# Stepwise redesign of a nanobody against a PDC sensor domain

## The starting design and how it sits

The target is a PDC sensor domain-containing protein from an unclassified *Pseudomonas*; domains of this family commonly sense small molecules for bacterial receptors. The binder is a nanobody, a single antibody domain that reaches its target mainly through three variable loops, CDR1 to CDR3. Every structure and every change in binding described here is a model's prediction, not a laboratory observation.

Target sequence: GMPSQAEQHLRQFLHRDARIELIYLVDAQGIQVSENLFAADLADQTRESAKGRNWAARPWFQKARDSGRCHITPVYRSAATDAFCFTLSVPVLDERGQTRYVIGVDVRLSALLDQTTDWREALQVPLSRAGRA

Starting nanobody: EVQLQESGGGLVQAGGSLRLSCAASGRLISDNVMGWFRQAPGKEREFVAEIRITGGSTYYADSVKGRFTISRDNAKNTVYLQMNSLKPEDTAVYYCAAENIYSPLASYWGQGTQVTVSS

Computed backbone of the complex, before any changes:
Amino acid sequence: GMPSQAEQHLRQFLHRDARIELIYLVDAQGIQVSENLFAADLADQTRESAKGRNWAARPWFQKARDSGRCHITPVYRSAATDAFCFTLSVPVLDERGQTRYVIGVDVRLSALLDQTTDWREALQVPLSRAGRA
Amino acid sequence: EVQLQESGGGLVQAGGSLRLSCAASGRLISDNVMGWFRQAPGKEREFVAEIRITGGSTYYADSVKGRFTISRDNAKNTVYLQMNSLKPEDTAVYYCAAENIYSPLASYWGQGTQVTVSS
């Protein structure tokens, strides 16, 4: 589908960073356009497809979309690992500074101490003047 | 641990109404969102409605806006889905779910209750 190249890019990023449990891509309207991309140690879990789910009412989406800045949720218990995690919401902006996508990233609690990471730069989703892949 | 139990499903004629209930046993916390999903035969499970435990904010799928109302009884940890003006395309198994508002994953699911709308 439309975001398949973005999904491949995010899978590669997920593979390289053990702090991440789950990545998902959401459009500007709050509709999830990728599957949930689970870390390799979680890969054999069967889960319902989340593609098409509407997240417009959720604070993690709204805050990133509206501010154009990364947002970090409070800590909560992960449904995937039953351990503590948080969600990082990373807006992907167009040339005019408007949010085109929000990347959701569920991160293990230990990564909360890494406040120097520029997640927008680290996640580099291929949105381009050449179009999407 | 939280367990969810749906009730109130059944057979109803088009244009009719049903009220579904979902009772939660165990402790829901202020960050929880409770909601309803449905799955028709051969289709993927789809979002219907949700209600935030704190503040009571609601959100609805476009297909049910104006016809369905989600509400909750704080004292009983129970969420309701009032379904009015039912259509045959509303026929599905309806599932109650509890999620953390920060998570893309439901933490708990009910076993589902069948709703059948005859034309």
């Amino acid at each position: 589908g439309m975001p398949s190249q973005a999904e491949q890019h995010l899978r590669q990023f997920l593979h390289r960073d053990a702090r991440i449990e789950l990545i998902y891509l959401v459009d500007a309207q709050g509709i999830q356009v990728s599957e949930n991309l689970f870390a390799a140690d979680l890969a054999d879990q069967t889960r319902e497809s989340a593609k098409g789910r509407n997240w417009a009412a959720r604070p993690w989406f709204q805050k990133a979309r509206d501010s154009g800045r990364c947002h970090i949720t409070p800590v909560y218990r992960s449904a995937a690992t039953d351990a503590f995690c948080f969600t990082l919401s990373v807006p992907v902006l167009d040339e005019r500074g408007q949010t085109r996508y929000v990347i959701g990233v569920d991160v293990r609690l230990s990564a909360l101490l890494d406040q120097t990471t520029d997640w927008r730069e680290a996640l580099q989703v291929p949105l381009s003047r050449a179009g999407r892949a | 641990e939280v367990q969810l139990q749906e009730s109130g499903g059944g057979l109803v004629q088009a244009g009719g109404s049903l009220r579904l209930s979902c009772a939660a046993s165990g402790r829901l916390i202020s960050d929880n969102v409770m909601g309803w999903f449905r799955q028709a035969p051969g289709k993927e499970r789809e979002f219907v409605a949700e209600i935030r435990i704190t503040g009571g904010s609601t959100y609805y799928a476009d297909s049910v806006k104006g016809r369905f109302t989600i509400s909750r009884d704080n004292a009983k940890n129970t969420v309701y889905l009032q379904m009015n003006s039912l259509k045959p395309e509303d026929t599905a198994v309806y599932y109650c779910a509890a999620e953390n508002i920060y998570s893309p994953l439901a933490s708990y699911w009910g076993q589902g209750t069948q709703v059948t709308v005859s034309s």

Residues are numbered sequentially along each chain, so the nanobody numbers do not follow an antibody scheme.

In the starting model, CDR3 does most of the work. Its Glu99 joins Glu50 of CDR2 in salt bridges with target Arg53 and Arg58. Asn100 and Ser103 pack on target Tyr76, Ile101 on Pro59, and Tyr102 on Thr73, Pro74 and Tyr76. Pro104 and Leu105 cover a largely nonpolar area that includes target Leu22, Tyr24, Phe38 and Trp55. The backbones of Tyr102 and Ser103 add hydrogen bonds. At the edge, CDR2 Tyr59 packs on target Asn54 and Ala57, while framework residues Phe37, Arg45 and Phe47 reach target Arg53 and Glu48.

Each round below changes the working design, meaning the best version so far.

## Round 1: N100R

Taken on its own, N100R appears to disfavor binding in the model, and the starting design remains the working design. Asn100, in CDR3, packs on target Tyr76. Arg100 instead hydrogen-bonds through its side chain to the backbone of target Arg77, and through its own backbone to Arg58. Elsewhere, Phe47 loses its packing on Arg53, Glu50 its salt bridge with Arg53, and Tyr102 a backbone hydrogen bond to Tyr76. A likely reason is charge: the new arginine joins a target surface already rich in arginine.

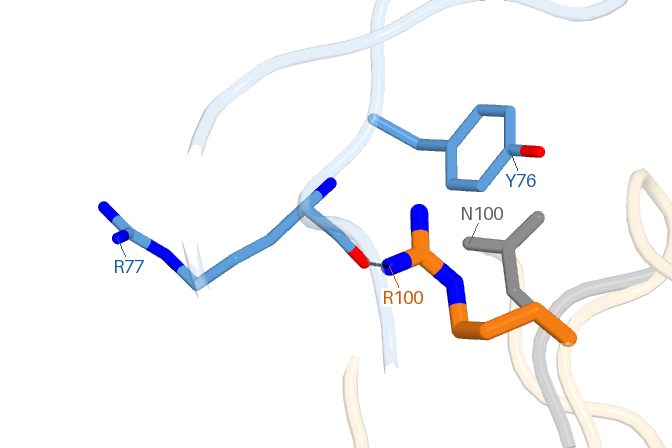
Close-up of N100R, with the old side chain in gray, the new one in orange, and target residues Tyr76 and Arg77 in blue. Here and below, any dashes link polar atoms that lie close in one sampled model; the description keeps to bonds found in a majority of the models.

## Round 2: N32Y, V33I, M34V and I101V

According to the prediction, N32Y, V33I, M34V and I101V together make the binder much worse at holding the target, so the working design stands. Before the changes, CDR1 contributes little: Asn32 and Met34 have no steady contact, and Val33 only grazes target Arg58. Ile101 in CDR3 packs on Pro59. With all four replaced, the model finds no placement it can trust, so the new contacts cannot be read. Nothing here shows which change is responsible.

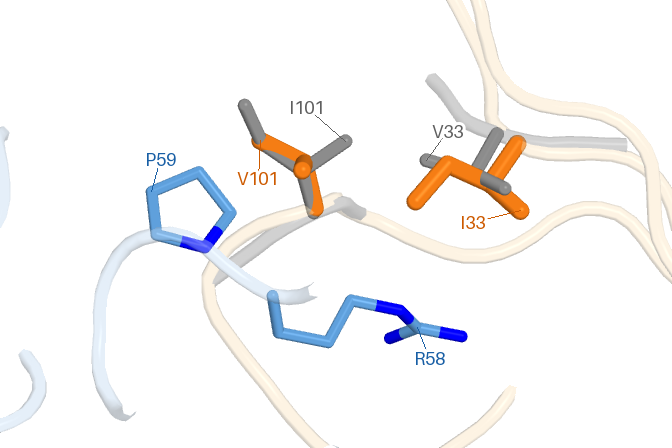
Close-up of I101V and V33I, with target residues Arg58 and Pro59.

## Round 3: E50Y and E99F

The pair E50Y and E99F weakens predicted binding by a large margin and is not carried forward. Glu50 and Glu99 both form salt bridges with target Arg53 and Arg58. Tyrosine and phenylalanine offer aromatic surface but no negative charge, and the model no longer settles on a reliable placement. Leaving two arginines without either acidic partner probably contributes, though the pair does not reveal how much each glutamate matters.

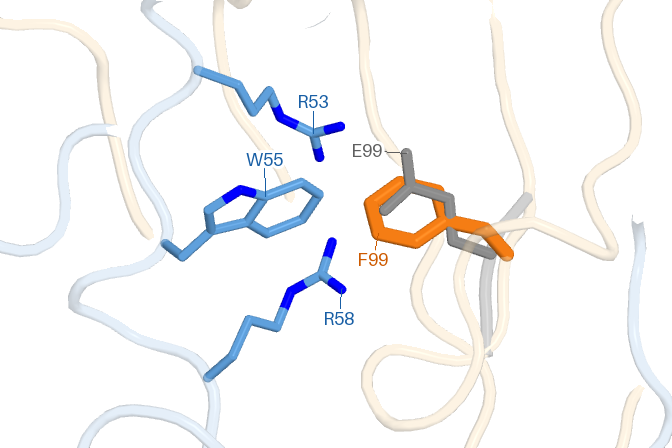
Close-up of E99F, the variant laid onto the earlier design's pose, with target residues Arg53, Trp55 and Arg58.

## Round 4: E99Q and A106P

Taken together, E99Q and A106P appear to favor binding in the model, and both enter the working design. Gln99 has only light contact with target Arg53 and Arg58, where Glu99 made salt bridges. Pro106 packs on Glu48, where Ala106 merely brushed Ala79. Tyr102 now also packs on Pro59, and the backbones of Arg45 and target Ser49 hydrogen-bond. Phe37 moves its packing from Arg53 to Glu48, while Pro104 loses Asp106 and Leu105 loses Ala80. The larger nonpolar surface of proline may help, but the two changes are not separated.

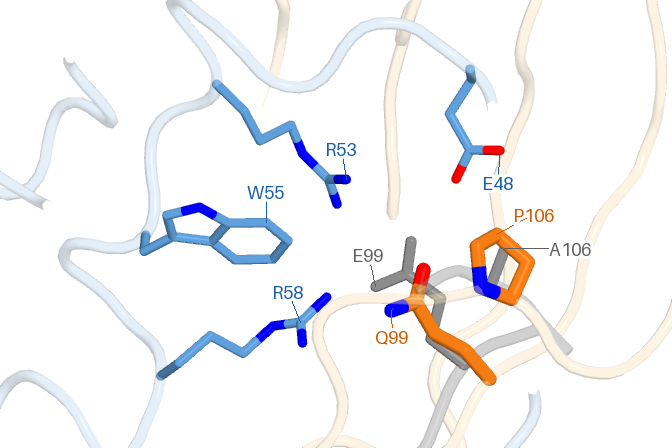
Close-up of E99Q and A106P, with target residues Glu48, Arg53, Trp55 and Arg58.

## Round 5: Q99E and I101R

According to the prediction, Q99E and I101R together make the binder worse at holding the target, so Gln99 and Ile101 stay. Glu99 regains its salt bridges with target Arg53 and Arg58, and Pro104 again packs on Asp106. Arg101 still packs on Pro59 but loses the backbone hydrogen bond that Ile101 makes to Arg58. Placing a positive side chain near Arg58 is a plausible cost, although the two changes come as a pair.

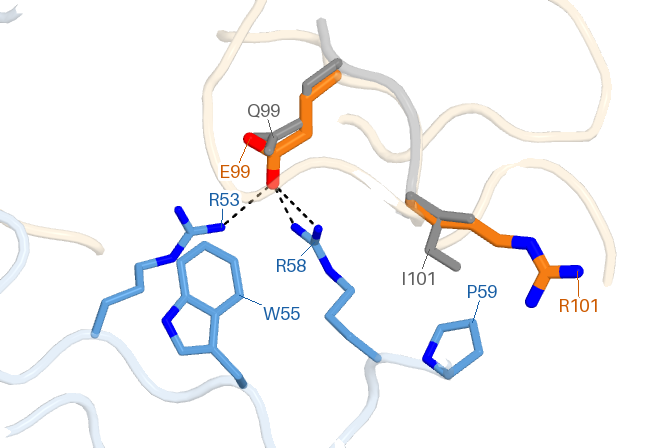
Close-up of I101R and Q99E, with target residues Arg53, Trp55, Arg58 and Pro59.

## Round 6: P104I

P104I improves binding in the prediction, and Ile104 joins the working design. In CDR3, Pro104 packs on target Tyr24 and Trp55. Ile104 keeps both and adds Leu22 and Trp60, while Arg45 gives up its packing on Glu48. The gain probably reflects a larger nonpolar side chain meeting a nonpolar and aromatic part of the target.

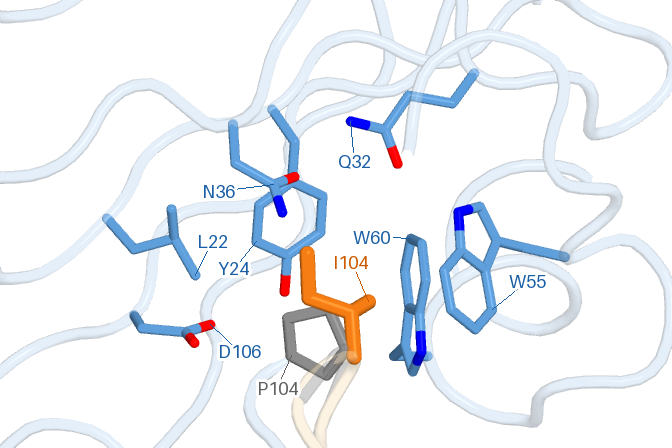
Close-up of P104I, with surrounding target residues including Leu22, Tyr24, Trp55 and Trp60.

## Round 7: S107T

Taken on its own, S107T appears to be binding-neutral in the model, and Ser107 is kept. Ser107, late in CDR3, only skims target Arg77 and Ala79; Thr107 touches Ala79 just as lightly. Adding one methyl group while keeping the hydroxyl is a small change at a site with little contact to gain or lose.

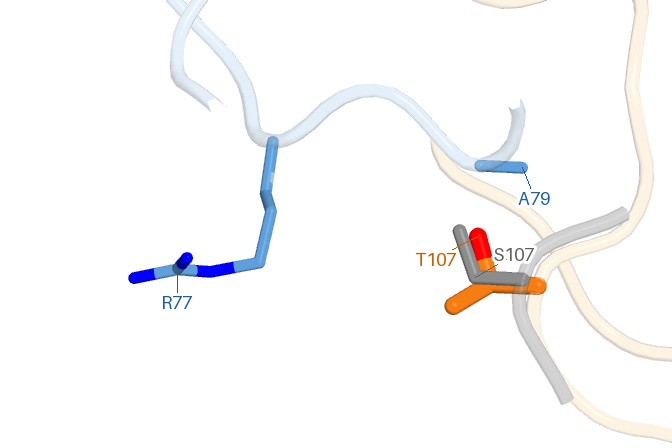
Close-up of S107T, with target residues Arg77 and Ala79.

## Round 8: E50L

According to the prediction, E50L makes the binder far worse at holding the target, and Glu50 stays. Glu50 forms salt bridges with target Arg53 and Arg58. Leu50 cannot, and the modelled nanobody moves to a different place, where this residue packs on target Phe84 and Leu109. Because this is a single change, the loss can be assigned to position 50; the missing negative charge is the likeliest reason.

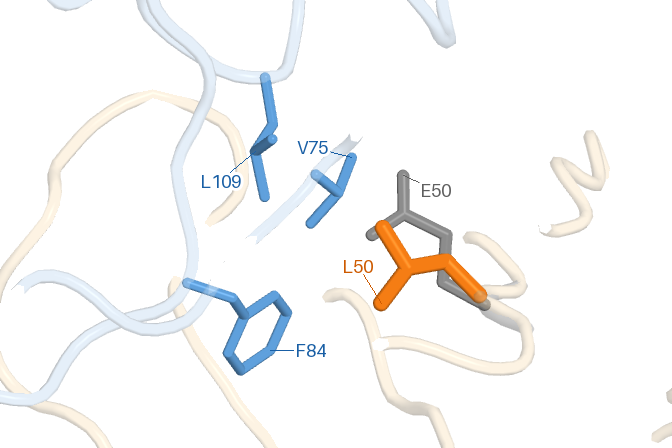
Close-up of E50L, the old binder laid onto the new pose, with target residues Val75, Phe84 and Leu109.

## Round 9: N100L and Y102N

N100L and Y102N together weaken predicted binding severely, and neither is kept. Asn100 packs on target Tyr76, while Tyr102 packs on Pro59, Thr73, Pro74 and Tyr76 and makes a backbone hydrogen bond to Thr87. In the variant the nanobody sits elsewhere, with Leu100 grazing Arg16 and Asn102 packing on Ala122. Loss of the broad aromatic ring at position 102 may well contribute, but the pair leaves the shares unresolved.

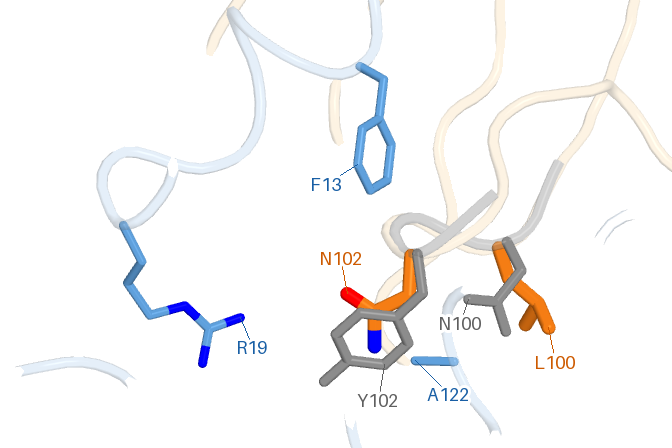
Close-up of Y102N and N100L, the old binder laid onto the new pose, with target residues Phe13, Arg19 and Ala122.

## Round 10: S30D, M34V, R52A and G55D

Taken together, S30D, M34V, R52A and G55D appear to favor binding in the model, and all four are carried forward. None makes a steady target contact before or after; Arg52 had only brushed Ala57. Elsewhere, Phe37 gains packing on target Arg53 and Glu44 a hydrogen bond to Ser49, while Arg45 comes close to the like-charged Arg47. The direct contacts do not explain the gain. One possibility is charge at a distance, since the set makes the nanobody more negative opposite an arginine-rich surface.

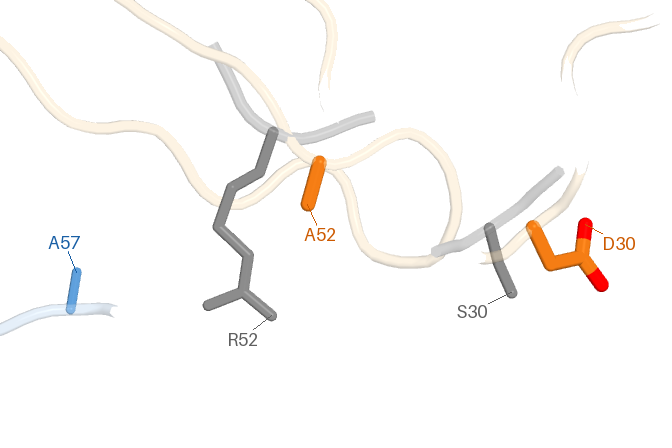
Close-up of R52A and S30D, with target residue Ala57.

## Round 11: N100S, Y102D, S103N and S107D

According to the prediction, N100S, Y102D, S103N and S107D together make the binder much worse at holding the target, and the working design is unchanged. Ser100 has only light contact with target Arg58 and Tyr76. Asp102 keeps Thr73, Tyr76 and the backbone hydrogen bond to Thr87, but loses Pro59 and Pro74. Asn103 retains the contacts of Ser103, and Asp107 touches the target only lightly. Phe37 and Glu44 also lose their newer contacts with Arg53 and Ser49. A small charged group is probably a poor stand-in for tyrosine's aromatic surface, though four changes arrive at once.

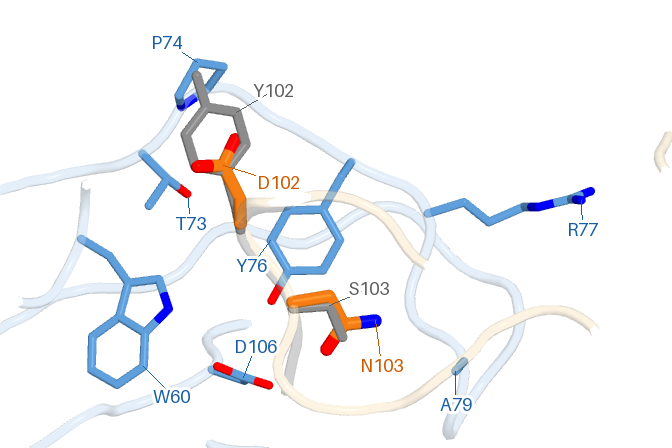
Close-up of Y102D and S103N, with surrounding target residues including Thr73, Pro74, Tyr76 and Arg77.

## Round 12: I104A

I104A weakens binding in the prediction, so Ile104 remains. Ile104 packs on target Leu22, Tyr24, Trp55 and Trp60; Ala104 keeps only Tyr24 and Trp55. The nanobody's Phe37 also loses Arg53, and its Trp109 loses Arg47. The smaller side chain probably leaves too little nonpolar surface for this region.

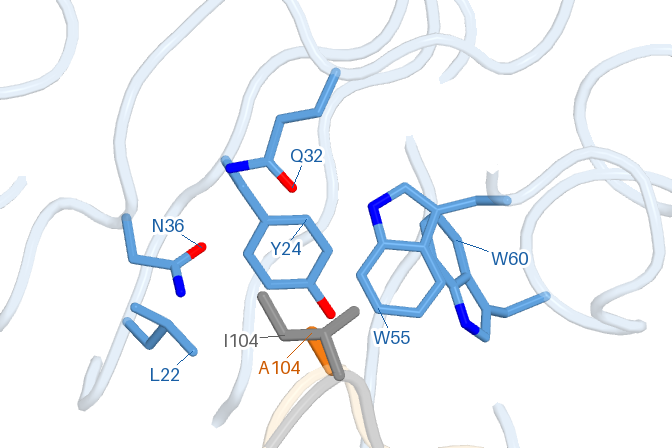
Close-up of I104A, with surrounding target residues including Leu22, Tyr24, Trp55 and Trp60.

## Round 13: I104L

Taken on its own, I104L appears to disfavor binding in the model, and Ile104 stays again. Leu104 keeps target Tyr24, Trp55 and Trp60 but loses Leu22. Arg45 gains a salt bridge with Glu48, yet Phe37 loses its packing on Glu48 and Arg53, and Glu44 its hydrogen bond to Ser49. Leucine and isoleucine match in size and polarity, so the difference in branching, and hence shape, may matter.

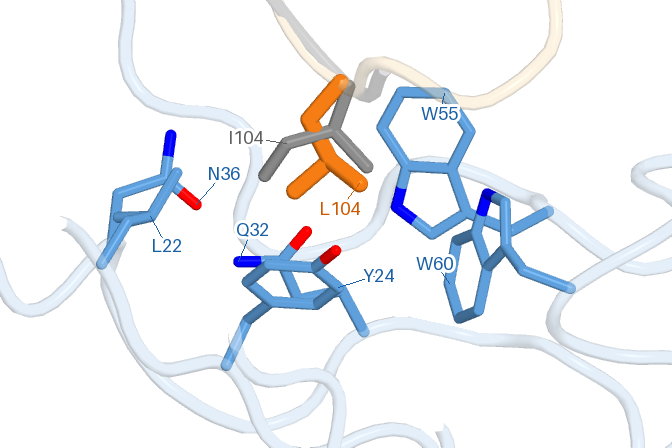
Close-up of I104L, with surrounding target residues including Leu22, Tyr24, Trp55 and Trp60.

## Round 14: Q99E and I104V

According to the prediction, Q99E and I104V together make the binder worse at holding the target, and neither is adopted. Glu99 again forms salt bridges with target Arg53 and Arg58, and Leu105 gains Ala80. Val104 keeps Tyr24, Trp55 and Trp60 but loses Leu22, while Trp109 loses Arg47. Valine's smaller nonpolar surface is a plausible cause, but the effect of Glu99 is not isolated.

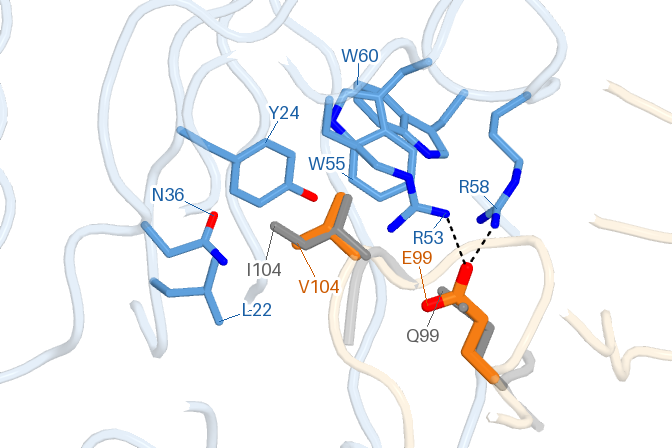
Close-up of I104V and Q99E, with surrounding target residues including Leu22, Arg53, Arg58 and Trp60.

## Round 15: Y59V, I101D, Y102A and P106D

Y59V, I101D, Y102A and P106D together weaken predicted binding by a large margin, and the working design stands. The modelled pose shifts. Val59 keeps packing on target Asn54 but loses Tyr59's hydrogen bond there and its contact with Ala57. Asp101 keeps only light contacts and loses the backbone hydrogen bond to Arg58. Ala102 loses Pro59 and Pro74, and Asp106 only grazes Ala79. The shared loss of nonpolar surface across CDR3 probably hurts, without singling out one change.

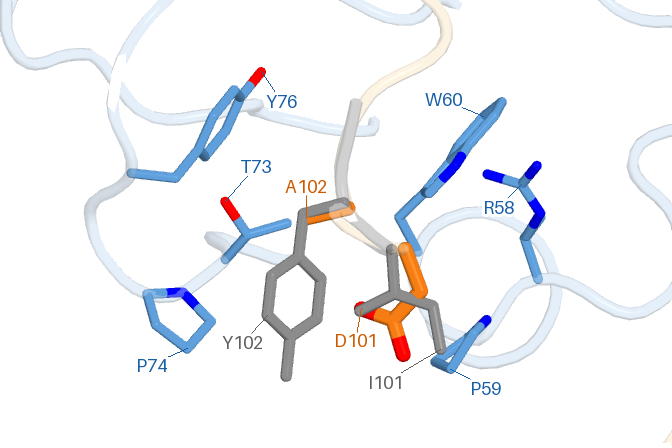
Close-up of Y102A and I101D, with surrounding target residues including Arg58, Pro59, Trp60 and Tyr76.

## Round 16: Y102F

Taken on its own, Y102F appears to disfavor binding in the model, and Tyr102 is retained. Phe102 keeps every listed contact: packing on target Pro59, Thr73, Pro74 and Tyr76, and the backbone hydrogen bond to Thr87. At the edge, Arg45 gains a salt bridge with Glu48, while Phe37 loses Glu48 and Glu44 loses Ser49. The contacts at position 102 do not explain the result; the missing polar hydroxyl may count in a way they do not show.

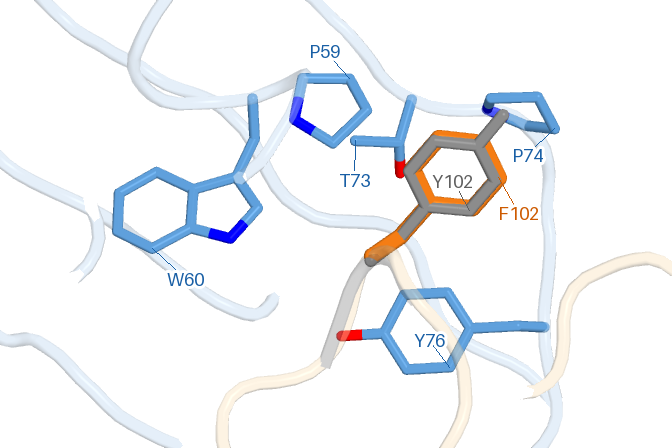
Close-up of Y102F, with target residues Pro59, Trp60, Thr73, Pro74 and Tyr76.

## Round 17: Q99K, Y102M, S103R and L105P

According to the prediction, Q99K, Y102M, S103R and L105P together make the binder far worse at holding the target, and none is kept. In the working design, Gln99 lies lightly against target Arg53 and Arg58, Tyr102 and Ser103 pack on Tyr76, and Leu105 packs on Leu22 and Phe38. The variant gives no dependable pose, so its contacts cannot be compared. Two added positive charges facing an arginine-rich surface are a likely burden, but the set cannot be untangled.

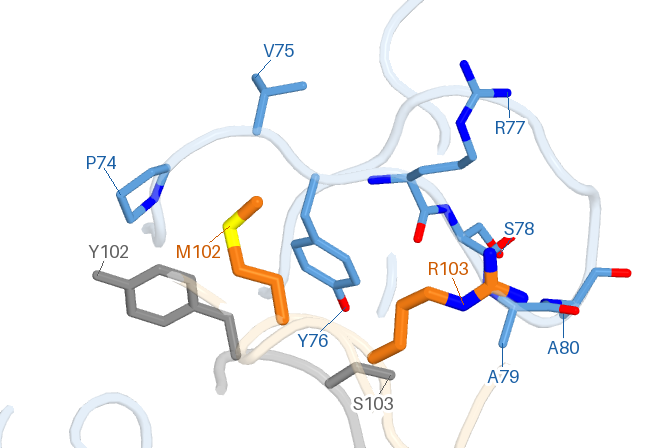
Close-up of Y102M and S103R, the variant laid onto the earlier design's pose, with surrounding target residues including Pro74, Tyr76 and Arg77.

## Round 18: I53L and Y59V

The pair I53L and Y59V improves binding in the prediction, and both changes enter the working design. Position 53, in CDR2, has no steady target contact with either side chain. Tyr59 hydrogen-bonds to target Asn54 and packs on Asn54 and Ala57; Val59 only brushes them. Phe37 also loses Arg53. The contacts therefore do not account for the gain, and the pair does not show which change brings it.

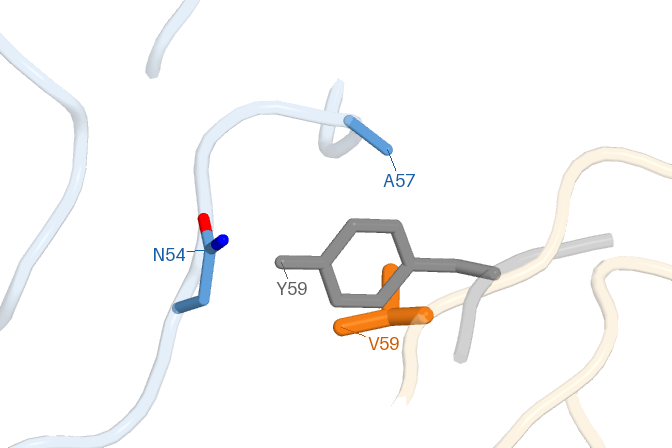
Close-up of Y59V, with target residues Asn54 and Ala57.

## The final design

The design from this last round is the best overall, and its predicted binding is far better than that of the starting nanobody. It carries S30D, M34V, R52A, I53L, G55D, Y59V, E99Q, P104I and A106P.

Final nanobody: EVQLQESGGGLVQAGGSLRLSCAASGRLIDDNVVGWFRQAPGKEREFVAEIALTDGSTVYADSVKGRFTISRDNAKNTVYLQMNSLKPEDTAVYYCAAQNIYSILPSYWGQGTQVTVSS

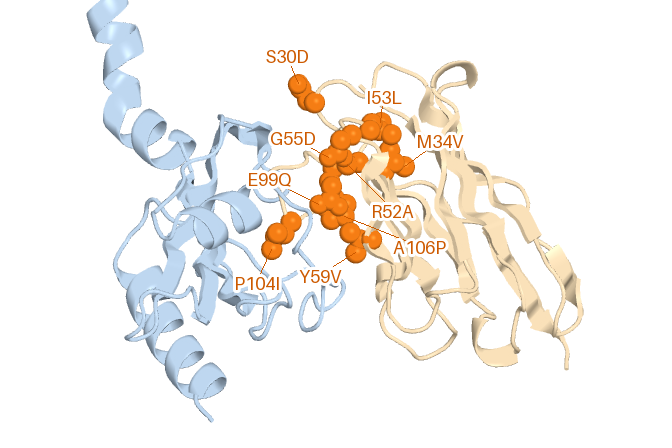
The whole final complex, with the target in pale blue, the binder in pale orange, and the side chains that differ from the start as orange spheres.

## What this target wants from a binder

The predictions favor a negative charge at position 50, facing target Arg53 and Arg58: losing Glu50 alone is very costly. A second acid at 99 appears unnecessary. Gln99 is part of a better pair, and both sets that restore Glu99 do worse despite regained salt bridges, though other changes accompany it each time.

Position 104 wants a nonpolar side chain that reaches target Leu22, Tyr24, Trp55 and Trp60. Isoleucine is favored over proline, alanine and leucine in single changes; valine also does worse, but alongside Q99E. Position 102 wants tyrosine. Even phenylalanine is predicted to be weaker, and every set that replaces Tyr102 with something else fares far worse.

Asn100 is best kept: arginine alone is unfavorable, and leucine and serine appear only in failing sets. Ile101, Ser103 and Leu105 also look worth keeping, with less certainty, because they were changed only in combination. Pro106 and Val59 both belong to favorable pairs, while position 107 tolerates threonine.

What to avoid is added positive charge in CDR3 near the target's arginines, and small or charged replacements for the nonpolar and aromatic side chains at its center. Away from direct contact, extra negative charge in CDR1 and CDR2 may help, but that rests on one combined round.